A site made of exposed strands and loops poses a mixed chemical problem: a binder must cover hydrophobic side chains without stranding the polar and charged groups among them. Here that surface belonged to a fibronectin type-III domain of human usherin, and the binder was an antibody Fv.

Target: EIYPPYNITVIGPYSIFVAWIPPGILIPEIPVEYNVLLNDGSVTPLAFSVGHHQSTLLENLTPFTQYEIRIQACQNGSCGVSSRMFVKTPEA

Starting design: VH: EVQLVESGGGLVQPGRSLKLSCLASGSTFNLLTLKWIRQAPGKGLEWVASIWPFDDDTYYADTVKGRFTISRDNARNTLYLQMTSLRSEDTALYYCAADGKIDPRSLESFWGPGTVVTVSS VL: EIVLTQSPTTMAASPGEKVTLNCLASSSIKHLTWYQQKSGASPKLWIYGTSNLASGVPNRFSGSGSGTSYSLAISSMEAEDVATYYCLHSDSSGLLTFGAGTKLELK

Nothing was measured: all structures and effects on binding were computed. Each round was compared with the template, the best design up to then, and replacements were carried forward only where stated. Binder residues are marked heavy or light and numbered sequentially along each chain.

## Round 1: light 31

With asparagine in place of light His31, the binder was predicted to hold the target about as tightly. The histidine had hydrogen-bonded to target Asp40 and Thr62, whereas asparagine made no lasting contact, suggesting that those bonds contributed little.

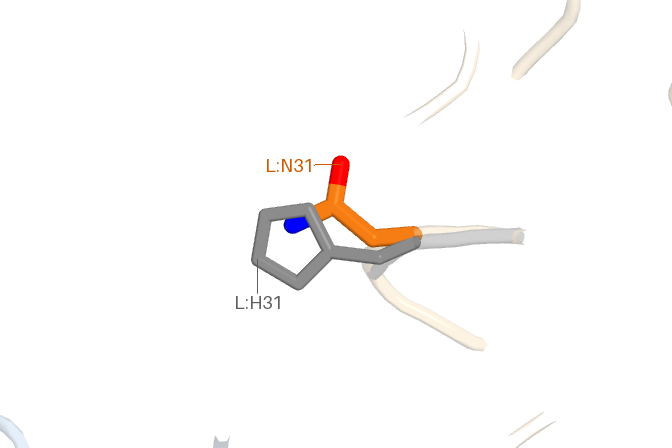
Asparagine (orange) in place of light His31 (gray), with no target residue (blue in other close-ups) near enough to draw. Throughout, dashed lines are the polar contacts of just the one model drawn; a bond that most other predictions lack is treated as absent in the text.

## Round 2: heavy 54 and 99

For histidine in place of heavy Phe54 and glutamate in place of heavy Asp99, the computed verdict on binding was far worse. Phenylalanine had lain against target Asn35, Leu37, Ala47, Arg70, Gln72 and Val81, while aspartate had hydrogen-bonded to target Thr44. The variant could not be placed reliably, and neither replacement could be blamed alone.

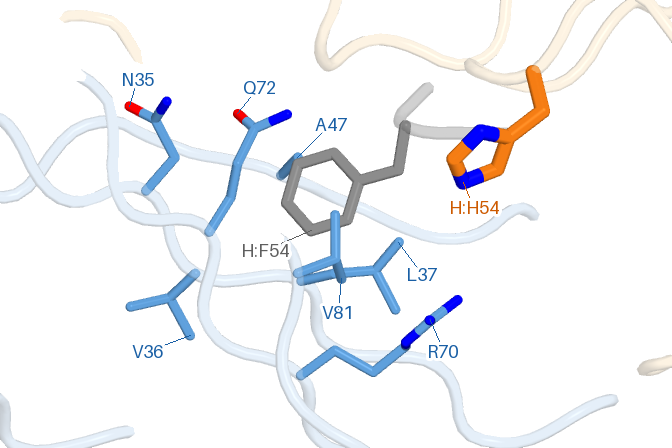
Histidine in place of heavy Phe54, overlaid on the template's pose near target Leu37, Arg70 and Val81.

## Round 3: heavy 53 and light 48

The complex bearing leucine in place of heavy Pro53 and serine in place of light Tyr48 was predicted to be much looser. Proline had rested on target Ala47; the framework tyrosine had no persistent target contact. No dependable pose emerged. Either residue may have supported loop shape.

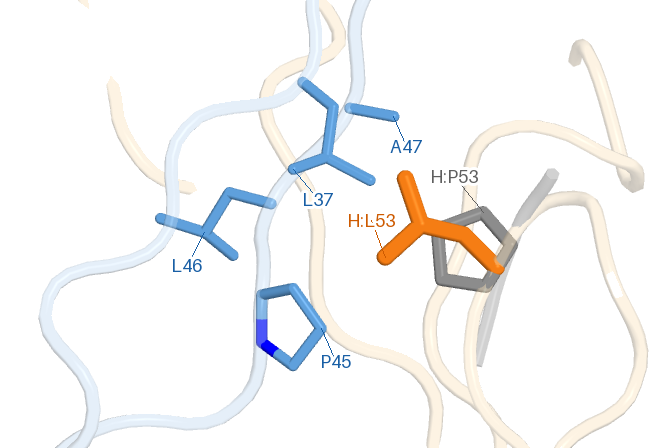
Leucine in place of heavy Pro53, overlaid on the template's pose near target Pro45 and Ala47.

## Round 4: light 96

With phenylalanine in place of light Leu96, modelled binding was preserved. Leucine had grazed target Thr44, and the larger ring settled against target Val43. Losses elsewhere, including a backbone hydrogen bond between light Ser92 and target Gly41, perhaps offset that gain.

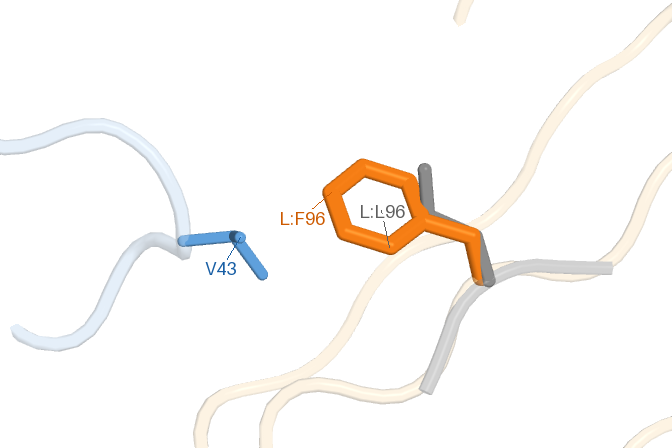
Phenylalanine in place of light Leu96, beside target Val43.

## Round 5: heavy 30 and 102

With arginine in place of heavy Asn30 and glutamate in place of heavy Ile102, the binder was expected to bind about as tightly. Asparagine had only brushed target Gln72, and neither isoleucine nor the new residues engaged the target steadily. Both charges probably stayed in water.

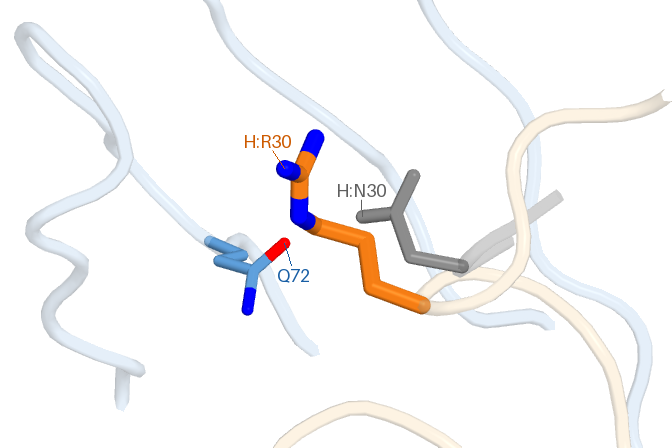
Arginine in place of heavy Asn30, with target Gln72.

## Round 6: heavy 105

For serine in place of heavy Arg105, predicted binding held steady. The salt bridge to target Glu59 disappeared, while the backbone hydrogen bond to target Asn60 survived. Exposed salt bridges often earn little because water competes for both partners, and that may have applied here.

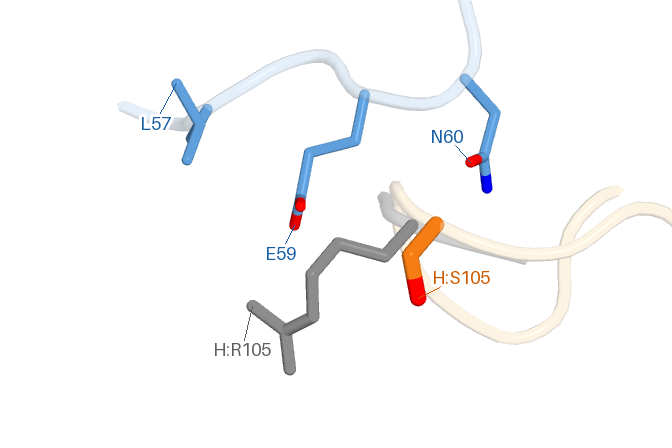
Serine in place of heavy Arg105, near target Glu59 and Asn60.

## Round 7: heavy 33

The complex with tyrosine in place of heavy Thr33 was modelled as looser. Threonine had sat against target Thr44 and hydrogen-bonded to the backbone of target Pro45. The variant's placement was uncertain, but a bulky ring plausibly prevented such a close approach.

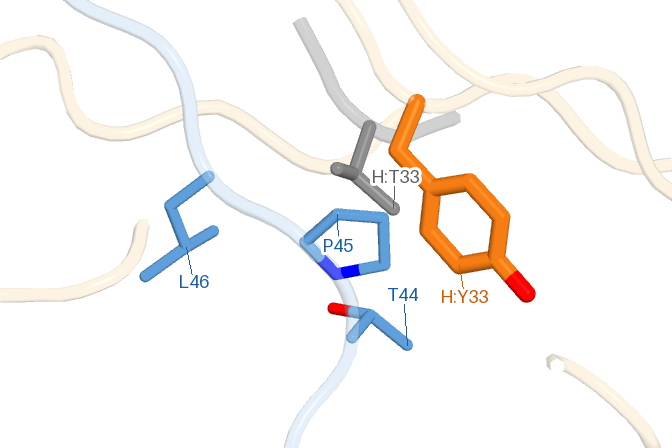
Tyrosine in place of heavy Thr33, with target Thr44, Pro45 and Leu46.

## Round 8: heavy 54

With tyrosine in place of heavy Phe54, computed binding was severely impaired. No trustworthy pose remained, although only a hydroxyl had been added. The ring's seat around target Leu37 and Val81 may have offered that group neither room nor a hydrogen-bond partner.

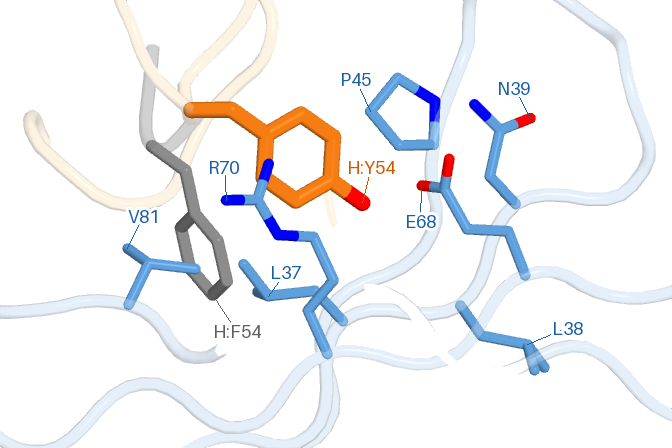
Tyrosine in place of heavy Phe54, with target Leu37, Arg70 and Val81.

## Round 9: heavy 102 and 105

With threonine in place of heavy Ile102 and lysine in place of heavy Arg105, the binder was predicted to bind more tightly. Threonine skimmed target Leu46, Ala47 and Phe48, where isoleucine had made no stable contact. Lysine gave up arginine's bonds to target Glu59 and Asn60.

The pose also shifted: heavy Pro53 moved from target Ala47 to Pro45, heavy Lys101 met target Thr44, and heavy Pro104 met target Leu46. This resettling may explain the gain better than either new side chain's own contacts. Both replacements entered the template.

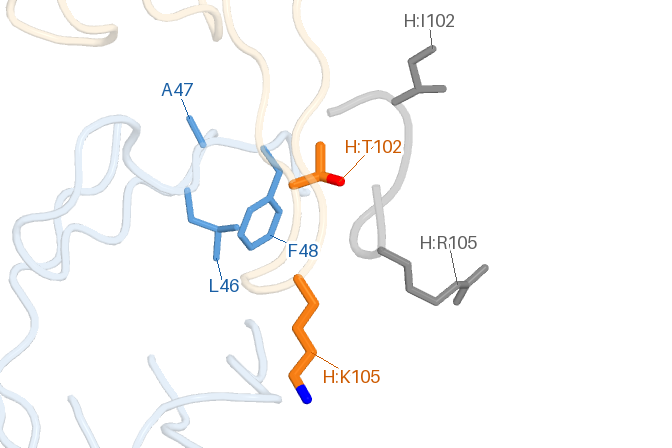
Threonine in place of heavy Ile102 and lysine in place of heavy Arg105, with target Leu46, Ala47 and Phe48.

## Round 10: heavy 54

For aspartate in place of heavy Phe54, the predicted verdict was much weaker binding. The ring had covered target Val36, Leu37, Val81 and their polar neighbors, and the variant found no convincing position. Even with target Arg70 nearby, a small acid was presumably a poor substitute for broad nonpolar packing.

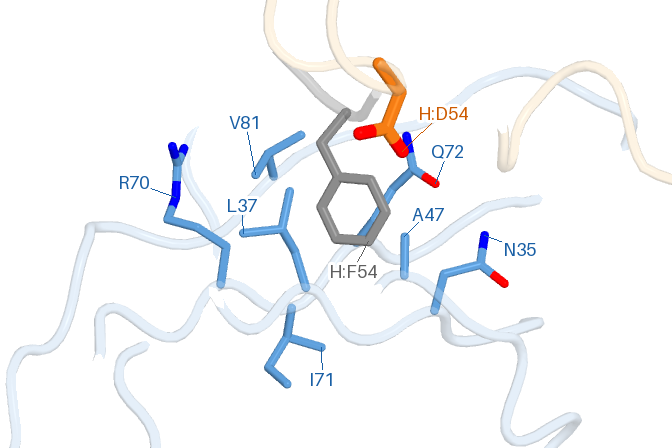
Aspartate in place of heavy Phe54, overlaid on the template's pose near target Leu37, Arg70 and Val81.

## Round 11: light 94 and 96

The complex bearing arginine in place of light Gly94 and phenylalanine in place of light Leu96 was computed to be far tighter. Where glycine had made no lasting contact, arginine formed a salt bridge with target Glu68, despite the like charge of target Arg84 nearby. Phenylalanine leaned on target Val43, as leucine had in this template.

The neutral result of round 4 hinted that arginine mattered more, but it came from an earlier template, so the pair may have cooperated. Both were carried forward.

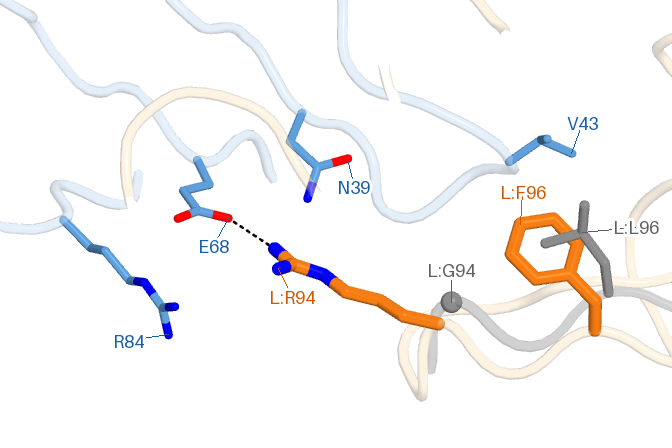
Arginine in place of light Gly94 and phenylalanine in place of light Leu96, with target Val43, Glu68 and Arg84.

## Round 12: heavy 31 and 52

With valine in place of heavy Leu31 and tyrosine in place of heavy Trp52, modelled binding was greatly impaired. Valine retained target Asn35 and Ala47 but lost Phe48; tyrosine retained target Pro45 but lost Asn39 and Thr44. The salt bridge from heavy Asp57 to target Arg84 also vanished. Together, the smaller side chains seemed to leave the interface underfilled.

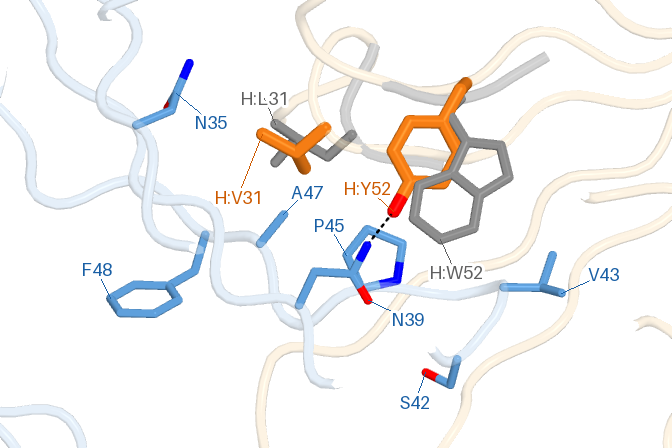
Valine in place of heavy Leu31 and tyrosine in place of heavy Trp52, with target Asn35, Pro45, Ala47 and Phe48.

## Round 13: heavy 101

With arginine in place of heavy Lys101, the binder was predicted to bind less tightly. Arginine kept lysine's contacts with target Ser42 and Thr44 through Leu46, adding a salt bridge to target Asp40 and a backbone hydrogen bond to target Ala47. However, heavy Thr33 and Trp52 lost contacts with target Thr44, and heavy Pro104 left target Leu38. Accommodating the larger group may have cost more than it earned.

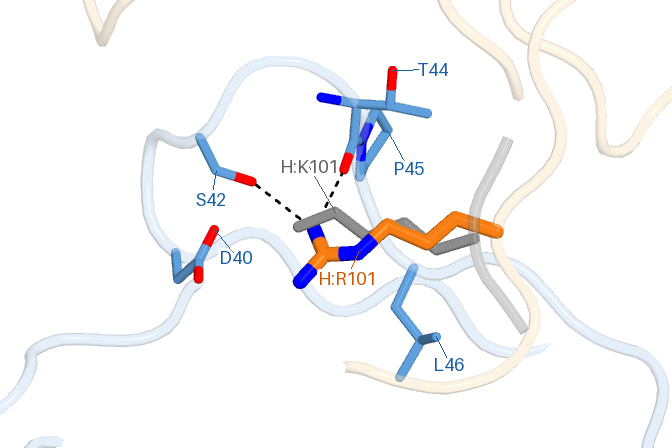
Arginine in place of heavy Lys101, near target Asp40, Ser42 and Thr44.

## Round 14: heavy 104 and 107

For phenylalanine in place of heavy Pro104 and glycine in place of heavy Leu107, computed binding worsened sharply. Proline had nestled among target Leu38, Leu46, Asn60 and Leu61, whereas phenylalanine lay on target Leu46 and Phe48. Glycine lost leucine's faint touch on target Thr44. Either replacement could also have made the loop more flexible.

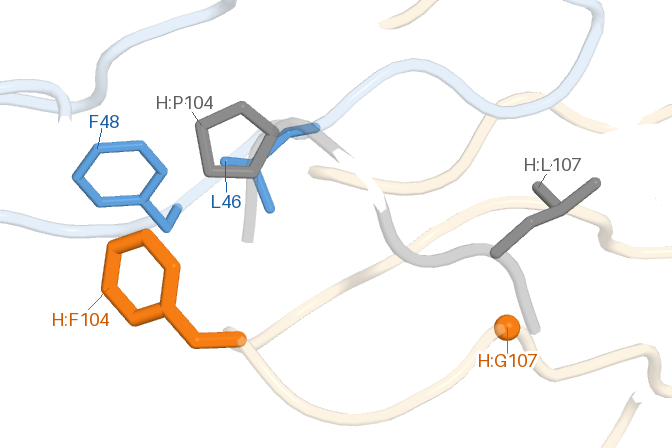
Phenylalanine in place of heavy Pro104 and glycine in place of heavy Leu107, with target Leu46 and Phe48.

## Round 15: light 90

The complex with leucine in place of light Ser90 was predicted to be tighter. Serine had scarcely reached target Val43, but leucine pressed against it, probably shielding more nonpolar surface from water. Heavy Asp99 also gained a backbone hydrogen bond to target Thr44. The leucine joined the template.

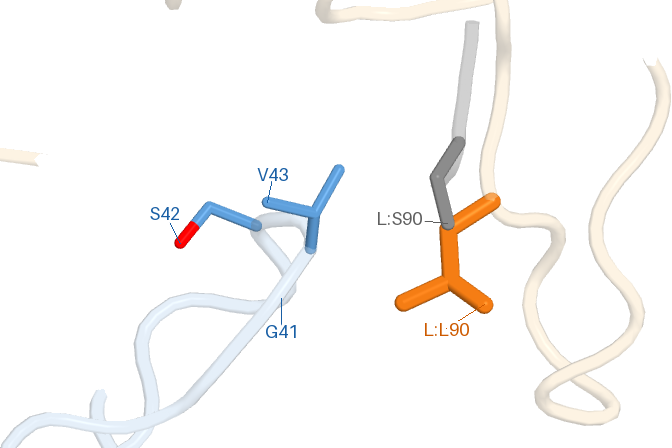
Leucine in place of light Ser90, beside target Gly41, Ser42 and Val43.

## Round 16: heavy 31 and 104

With valine in place of heavy Leu31 and arginine in place of heavy Pro104, expected binding was badly impaired. Leucine had covered target Asn35, Ala47 and Phe48, and proline the target's leucine-rich patch. The variant could not be positioned with confidence. Shorter reach, a charge on nonpolar surface or lost rigidity could each have contributed.

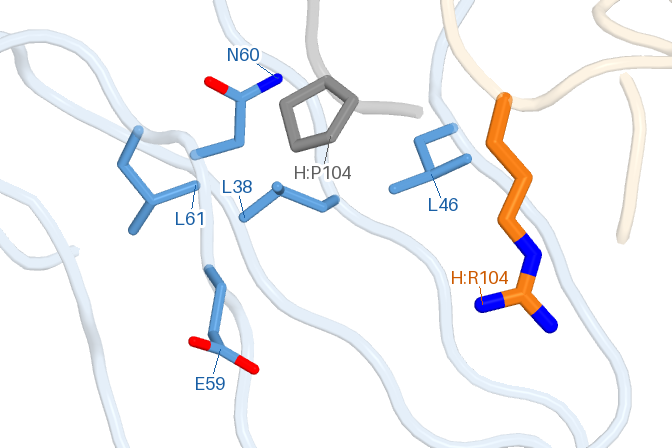
Arginine in place of heavy Pro104, overlaid on the template's pose near target Leu38, Leu46 and Leu61.

## What the predictions favored

The best design came from round 15 and was predicted to bind far better than the start, with a confidently modelled interface. It carried heavy Thr102 and Lys105, and light Leu90, Arg94 and Phe96.

Final design: VH: EVQLVESGGGLVQPGRSLKLSCLASGSTFNLLTLKWIRQAPGKGLEWVASIWPFDDDTYYADTVKGRFTISRDNARNTLYLQMTSLRSEDTALYYCAADGKTDPKSLESFWGPGTVVTVSS VL: EIVLTQSPTTMAASPGEKVTLNCLASSSIKHLTWYQQKSGASPKLWIYGTSNLASGVPNRFSGSGSGTSYSLAISSMEAEDVATYYCLHLDSSRLFTFGAGTKLELK

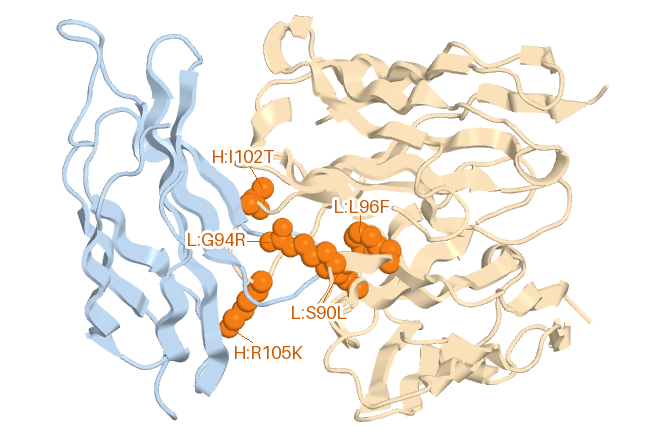
The final complex, with the target pale blue, the binder pale orange and the changed side chains as orange spheres.

The predictions favored closely fitted nonpolar packing: phenylalanine at heavy 54 over target Leu37 and Val81, and leucine at light 90 on target Val43, which light Phe96 also covered. Paired replacements suggested, less firmly, keeping heavy Leu31, Trp52, Pro53 and Pro104. Complementary charges accompanied this packing, with light Arg94 meeting target Glu68, heavy Lys101 meeting target Asp40, and heavy Asp55 and Asp57 meeting the patch formed by target Arg70 and Arg84.

The predictions disfavored polar groups at heavy 54, a bulky ring at heavy 33, arginine at heavy 101, and shrinking heavy 31 and 52 together. An added salt bridge was no guarantee of better predicted binding when neighboring contacts gave way.